Substitutions in an antibody Fv against a fungal Pop8-like protein

The starting design is an antibody Fv modelled on the Ribonucleases P/MRP subunit Pop8-like domain-containing protein from Agaricomycetes. Structures and binding effects here are model predictions, and experiments could show something different.

Target: MQHPFRSDYHYILLSVSPPNVDALALRKKLQDALTQSFGLTSSSIFIDILWIADKGEQFVIRVNKEDGAKLLAAIVAWSDPPRFSLVKESPFLPSLLQEGA

Starting design: VH: DVQLQESGPSLVKPSQTLSLTCSVTGDSSSSILSSWIRKFPGNRLEYMGYVFGQIEMYYNPSLKSRISITRDTSKNQYYLDLNSVTTEDTATYYCANLTLRYWGQGTLVTVSA VL: DIVLTQSPATLSVTPGNSVSLSCRASQSVGNLLHWYQQKSHESPRLLIKAASSRASGIPSRFSGSGSGTDFTLSINSVETEDFGMYFCQQTHSDPITFGGGTKLEIK

Folding the sequences together gives this model.
């Protein structure tokens, strides 16, 4: 019998201020926030940048399901620029996305 | 504006692989497409799956042992492969963006001996 | 899977009159219910996103309402170009599903 397929990911739509289109910079700052809140053991948390808005004001990440709460807590505690804010989160990516106006 | 166009064979024999290409032109958000949707005779729509960015993919459980959706990043093209087709796979196939705002024209694929 | 049941299956209307199309979900989809129009020989066209927000370029005679399990698409003063199929679709839960459609035809 085939194993049930994953929704072992968590998808998070974040806003960022000031805007930034550089995926490597965004990922590094999210990892810095994790390290500040949870120490070097958080270096194993896998963060995929899936999409960045053209103006860099929002972006979508994918993390393992068990790491979502840690990442969100780290963002809330992070006080340096850039500022990250939660817009929406879901285990199902299509529910995050509004089609364009 | 984004424009999508499906291409591929209109006739496929049972047990073969149905292979379609979605070509994307126009502005922008090059990392956000594609979805594949099909419409059966009788107006029933089925969402088949998507690829989003470089590494995120989703397949409808009803198809997941047979379906593959991939992207060629250099050509801005997306590919649908559906293995082991039967006459029940006869449908009009559409590519679309993930939020289904932009659709291709659709291509009818008939599976017949 | 979330089943979306559209009613009526066919709706005959004289141009100029107003109509309402129903979509009912087998379980709550919040407001993540979207409406599409498909005319003969055309691709689907997004009309309403998130239950009530008109997509860009959609005439104001189209409106959507509802939340949870019961949703309505309303067309005020139907025009001849409005005849065709109408589908609802949910993006709340895996898998994405569509309703069976309502055919809007001239009376």
């Amino acid at each position: 019998m085939q194993h049930p397929f994953r929704s072992d990911y968590h998808y998070i739509l974040l806003s960022v201020s000031p805007p930034n289109v550089d995926a490597l910079a965004l990922r590094k700052k999210l990892q810095d926030a994790l390290t500040q809140s949870f120490g070097l053991t958080s270096s194993s948390i896998f963060i995929d940048i899936l999409w960045i808005a053209d103006k860099g004001e929002q972006f979508v990440i994918r993390v393992n399901k068990e790491d979502g709460a840690k990442l969100l807590a780290a963002i809330v505690a992070w006080s340096d620029p850039p500022r990250f804010s939660l817009v929406k989160e879901s285990p199902f990516l299509p529910s995050l996305l509004q089609e364009g106006a | 504006d984004v424009q999508l166009q499906e291409s591929g064979p209109s006739l496929v024999k049972p047990s073969q692989t149905l292979s379609l290409t979605c070509s994307v032109t126009g502005d922008s958000s090059s990392s956000i497409l594609s979805s594949w949707i099909r419409k059966f005779p009788g107006n029933r729509l089925e969402y088949m799956g998507y690829v989003f960015g470089q590494i995120e993919m989703y397949y409808n459980p009803s198809l997941k042992s047979r379906i593959s959706i991939t992207r060629d990043t250099s050509k801005n093209q997306y590919y649908l492969d559906l293995n082991s087709v039967t006459t029940e796979d006869t449908a009009t196939y559409y590519c679309a963006n993930l939020t289904l705002r932009y659709w291709g024209q659709g291509t009818l694929v008939t599976v017949s001996a | 899977d979330i089943v979306l049941t559209q009613s009526p299956a066919t709706l005959s209307v004289t141009p100029g009159n107003s109509v309402s199309l129903s979509c009912r979900a087998s379980q709550s989809v919040g407001n993540l219910l979207h409406w599409y129009q498909q005319k003969s020989h055309e691709s689907p066209r997004l009309l309403i996103k998130a239950a009530s927000s008109r997509a860009s370029g959609i005439p104001s005679r189209f409106s959507g309402s509802g939340s949870g399990t019961d949703f309505t698409l309303s067309i005020n003063s139907v025009e001849t170009e409005d005849f065709g199929m109408y589908f609802c679709q949910q993006t709340h839960s895996d898998p994405i599903t569509f309703g069976g459609g309502t055919k809007l035809e001239i009376k």

Numbering runs sequentially along each chain. Binder residues are labelled VH or VL, and all others are the target's. CDR-H2 lies across strand residues Tyr11, Leu50, Trp51 and Arg62 and reaches helical Leu93 and Pro94. CDR-H3 follows the tail around Leu97, while VL covers Phe92 to Ser95. Each mutant is compared with the parent sequence, the best design up to that point.

1. VH p.Tyr50Phe + VL p.Lys49Asn. VH Tyr50 rests on Leu93 and Pro94, and VL Lys49 grazes the tail. Predicted affinity is essentially unchanged. VH Phe50 keeps both contacts, suggesting that the ring matters more than the hydroxyl, and VL Asn49 meets Glu99.

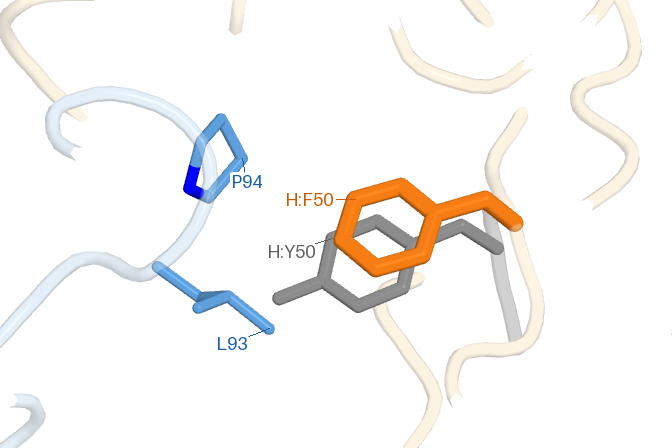
VH p.Tyr50Phe beside Leu93 and Pro94, with the old side chain gray, the new one orange and target residues blue. In every panel, a dashed line is a polar contact in that particular model; the text counts only contacts that most of the models share.

2. VH p.Ser29Ile + VH p.Thr99Asn + VL p.Thr91Ser + VL p.Asp94Ala. The old residues respectively brush Asp54, line Leu97 to Glu99, cover Pro94 and touch Phe92. The modelled interface is about as good as before. VH Asn99 holds the tail loosely, perhaps offset by VL Ser91 and VL Gln89 engaging Gln98. VL Ala94 stays on Phe92.

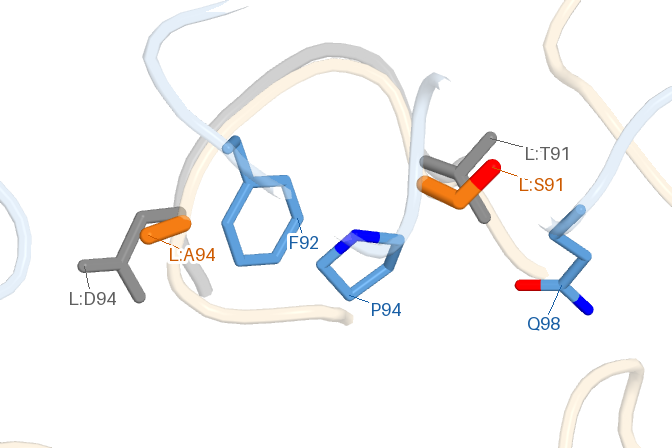
VL p.Thr91Ser + VL p.Asp94Ala with Phe92, Pro94 and Gln98.

3. VH p.Ile55Val + VL p.Asp94Tyr. VH Ile55 contacts Asp48, Leu50 and Arg62, and VL Asp94 lies against Phe92. Predicted affinity falls. The mutant has no reliable placement, so crowding by the tyrosine and lost packing from the shorter valine are only guesses.

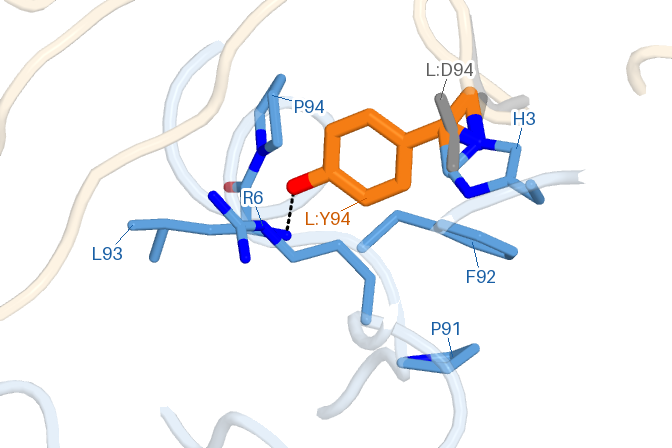
VL p.Asp94Tyr near Pro91, Phe92 and Pro94.

4. VH p.Glu56Asp. The glutamate pairs with Arg62, hydrogen-bonds to Tyr11 and touches Leu50. Predicted affinity holds steady. Aspartate preserves all these interactions, so a shorter acid apparently reaches well enough.

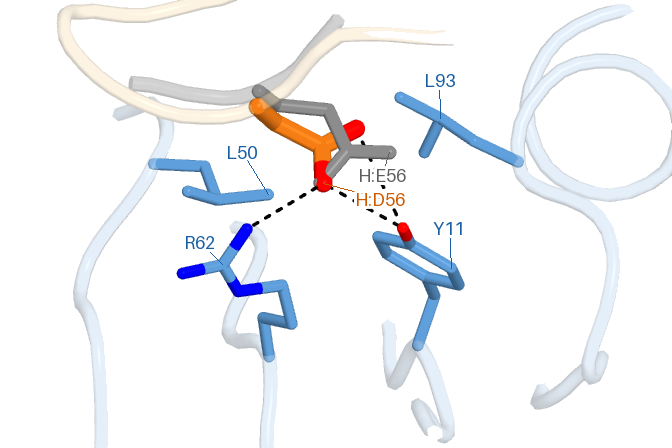
VH p.Glu56Asp with Tyr11, Leu50 and Arg62.

5. VL p.Leu32Asp. The leucine sits against Ser95. This mutant is predicted to bind more tightly and becomes the parent sequence. Aspartate forms a salt bridge with Lys88 and a hydrogen bond to Ser95, polar partners that leucine cannot satisfy. These probably outweigh repulsion from nearby Glu99.

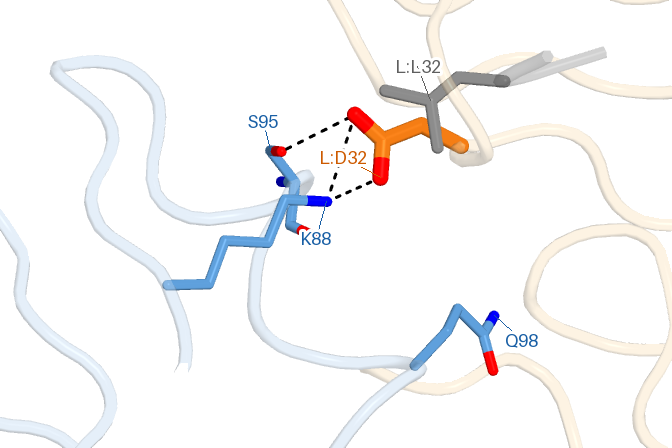
VL p.Leu32Asp with Lys88, Ser95 and Gln98.

6. VH p.Phe52Ile + VH p.Ile55Leu + VH p.Leu98Trp + VL p.Asp32Trp. The old residues respectively contact Leu50 and Leu93, Asp48 and Arg62, Leu97, and Lys88 and Ser95. The modelled interaction gets much weaker, and no dependable pose emerges. Losing the Lys88 salt bridge, removing a central ring and adding bulky tryptophans could each contribute.

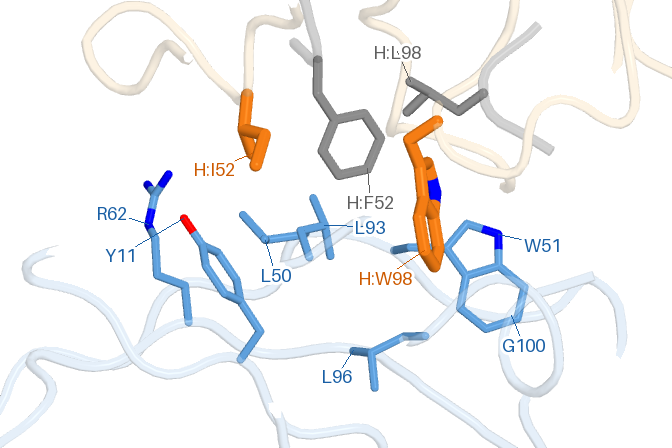
VH p.Leu98Trp + VH p.Phe52Ile near Leu50, Trp51 and Leu93.

7. VH p.Ser29Arg + VH p.Tyr50Phe + VH p.Glu56Asp + VH p.Tyr59Asp. VH Ser29 skims Asp54, VH Tyr50 covers Pro94, VH Glu56 engages Tyr11, Arg62 and Leu93, and VH Tyr59 has no lasting contact. Predicted affinity is lower. VH Arg29 pairs with Asp54, but the pose shifts and VH Asp56 lacks the Tyr11 hydrogen bond. The substitutions at VH 50 and 56 were tolerated earlier, which points tentatively to the others or to the combination.

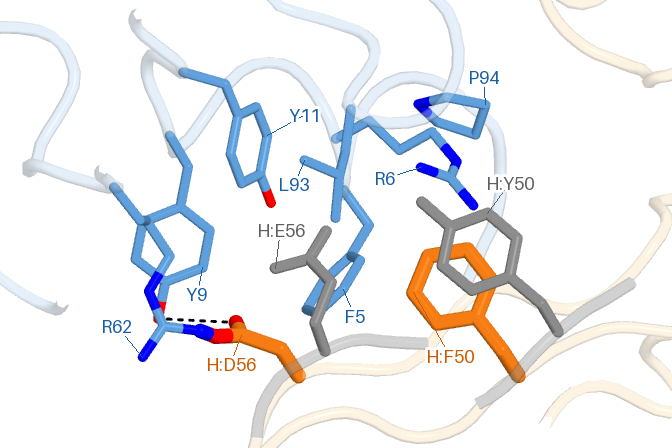
VH p.Glu56Asp + VH p.Tyr50Phe with Tyr9, Tyr11, Arg62 and Pro94.

8. VH p.Ile55Asp + VH p.Leu98Thr + VH p.Thr99Asn + VH p.Arg101Leu. VH Ile55 contacts Asp48 and Arg62, VH Leu98 and VH Thr99 meet Leu97, and VH Arg101 makes no regular contact. The modelled interface improves, and all four are carried forward. VH Asp55 forms a salt bridge with Arg62, while VH Asn99 hydrogen-bonds to the Leu97 backbone. VH Thr98 leaves Leu97, which VH Phe52 picks up. The added charge pair is a plausible cause, though it is not isolated.

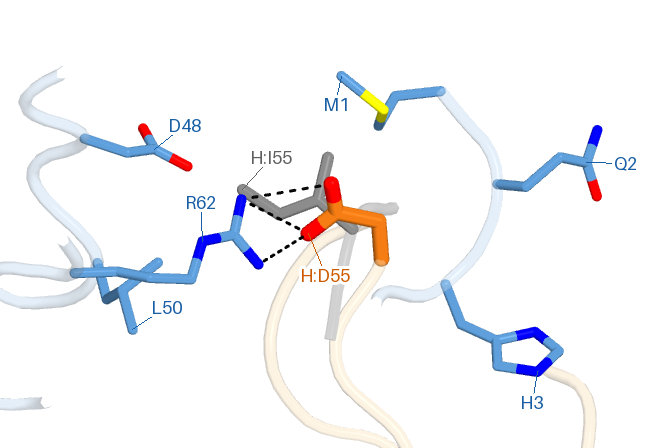
VH p.Ile55Asp near Asp48, Leu50 and Arg62.

9. VH p.Tyr59Gln + VL p.Ser93Gly. The tyrosine has no consistent partner, and the serine just reaches Phe92. Predicted affinity barely moves. The replacements are equally uninvolved, as expected for peripheral positions.

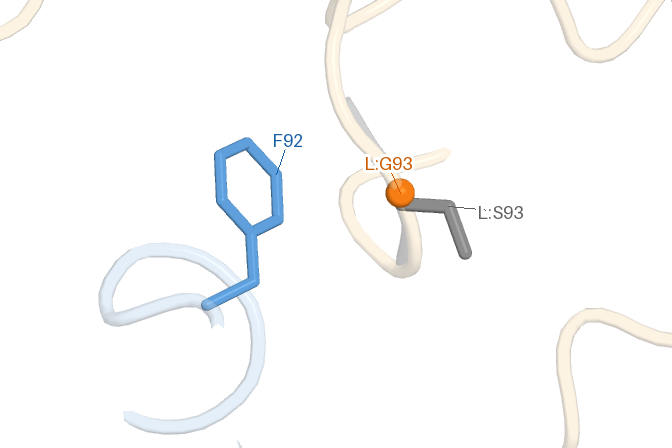
VL p.Ser93Gly beside Phe92.

10. VH p.Ser31Lys + VH p.Met57Ile. The serine stays clear of the target, and the methionine leans on His3. Predicted affinity rises, making this the parent sequence. VH Lys31 only brushes Ala101, VH Ile57 only brushes Arg6, and VH Asn99 loses its bond to Leu97. These contacts do not explain the gain.

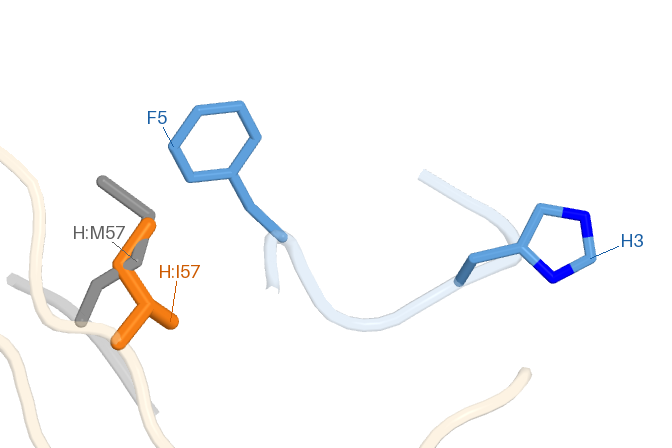
VH p.Met57Ile near His3 and Phe5.

11. VL p.Thr91Asp. The threonine covers Pro94 and shares a main-chain hydrogen bond with Ser95. The modelled interaction is about equally strong. Aspartate touches both residues, and VH gains contacts with Pro94 and Ala101. This may balance the Ser95 hydrogen bonds lost from VL 91 and VL Asp32.

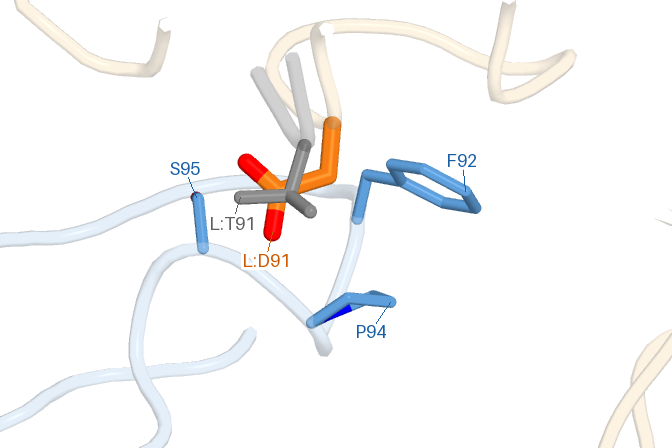
VL p.Thr91Asp with Phe92, Pro94 and Ser95.

12. VH p.Asp55Asn + VH p.Asn99Ser + VH p.Leu101Met + VL p.Ser56Arg. VH Asp55 pairs with Arg62, VH Asn99 and VL Ser56 lightly touch the tail, and VH Leu101 has no stable partner. The mutant is predicted to bind more weakly. VH Asn55 hardly reaches Arg62, and the other new residues make no steady contact. The missing salt bridge is a likely contributor.

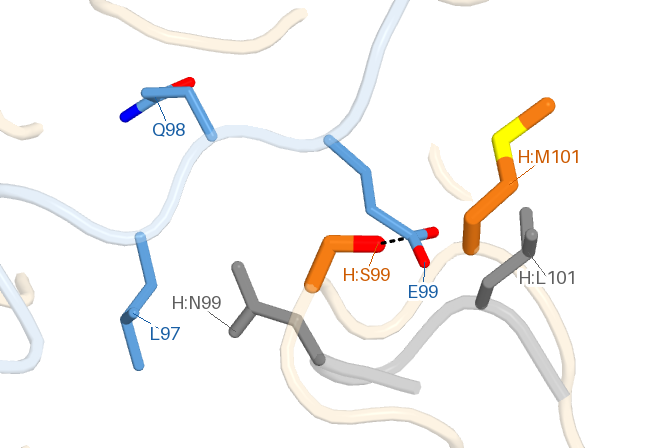
VH p.Asn99Ser + VH p.Leu101Met near Leu97, Gln98 and Glu99.

13. VH p.Asn99Asp. The asparagine grazes Leu97, Gln98 and Ala101. Predicted affinity falls sharply. Aspartate lies on Pro94 instead, and although VH gains contacts around Leu93, VL loses part of its grip on Ser95 and Phe92. The two side chains are similar in size, so the likely problem is negative charge between a nonpolar patch and the acidic tail.

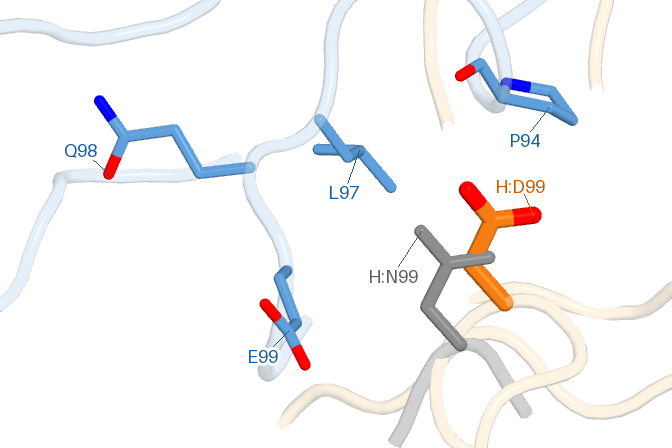
VH p.Asn99Asp with Pro94, Leu97, Gln98 and Glu99.

14. VL p.Thr91Asp + VL p.Ser93Ala. The threonine engages Pro94 and Ser95, while the serine skims Phe92. There is no appreciable change in predicted affinity. VL Asp91 behaves much as it did alone, and VL Ala93 still only skims Phe92, so that hydroxyl seems dispensable.

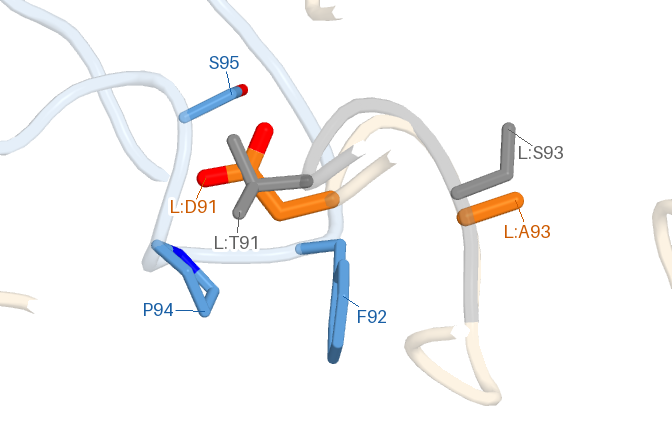
VL p.Thr91Asp + VL p.Ser93Ala with Phe92, Pro94 and Ser95.

15. VH p.Ser29Ile + VL p.Asp94Ala. The serine has no persistent contact, and the aspartate rests on Phe92. The modelled interface deteriorates. VL Ala94 retains Phe92 and VH Ile29 stays unengaged, but the pose moves, with VL Asn31 now bonding to Lys88. Both substitutions were tolerated in mutant 2, so context seems to matter, and the contacts offer no clear cause.

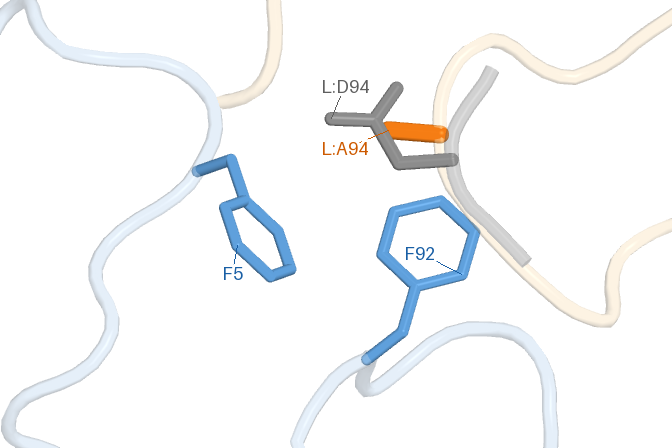
VL p.Asp94Ala near Phe5 and Phe92.

16. VH p.Tyr59Val + VL p.Ser56Pro + VL p.Thr91Asp + VL p.Asp94Ser. VH Tyr59 is unengaged, VL Ser56 brushes Glu99, VL Thr91 holds Pro94 and Ser95, and VL Asp94 meets Phe92. Predicted affinity is far lower. VL Pro56 contacts Glu99 and VL Ser94 adds Phe5, but the Ser95 hydrogen bonds disappear. VL p.Thr91Asp alone lost those without penalty, so the other substitutions probably contribute.

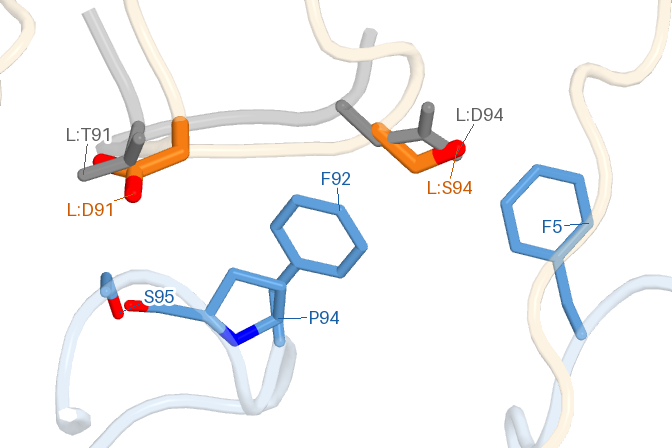
VL p.Thr91Asp + VL p.Asp94Ser with Phe5, Phe92, Pro94 and Ser95.

The best design is mutant 10, which carries VH p.Ser31Lys + VH p.Ile55Asp + VH p.Met57Ile + VH p.Leu98Thr + VH p.Thr99Asn + VH p.Arg101Leu + VL p.Leu32Asp. Its predicted affinity is far higher than that of the starting design, though the modelled interface is only moderately certain.

Final design: VH: DVQLQESGPSLVKPSQTLSLTCSVTGDSSSKILSSWIRKFPGNRLEYMGYVFGQDEIYYNPSLKSRISITRDTSKNQYYLDLNSVTTEDTATYYCANTNLLYWGQGTLVTVSA VL: DIVLTQSPATLSVTPGNSVSLSCRASQSVGNDLHWYQQKSHESPRLLIKAASSRASGIPSRFSGSGSGTDFTLSINSVETEDFGMYFCQQTHSDPITFGGGTKLEIK

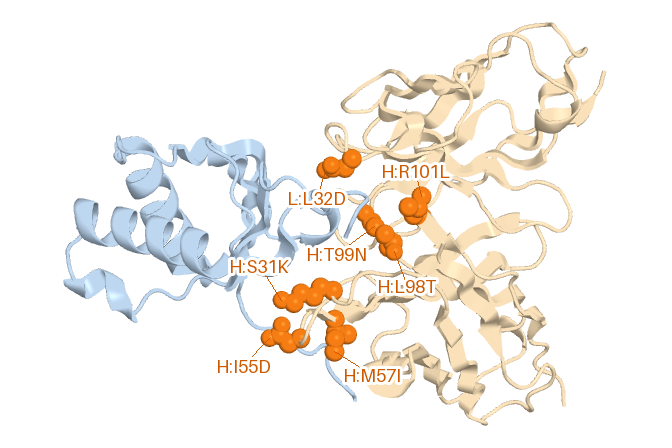
The final complex, with the target pale blue, the binder pale orange and side chains that differ from the start as orange spheres.

The predictions favor a nonpolar center flanked by well-placed acids. VH Phe52 covers Leu50, Leu93 and Leu97, while an aromatic ring at VH 50, together with VL Thr91 and VL Ile96, surrounds Pro94. The clearest gain comes from aspartate at VL 32, facing Lys88 and Ser95. Acids at VH 55 and 56 suit Arg62, with VH Glu56 also reaching Tyr11 and Arg6.

The models prefer a neutral polar residue at VH 99, where aspartate is the clearest thing to avoid. They also argue, less firmly, against tryptophans at VH 98 and VL 32 and against replacing VL Asp94, although those substitutions only appeared in combinations. VL 93 accepts several small side chains with little predicted effect.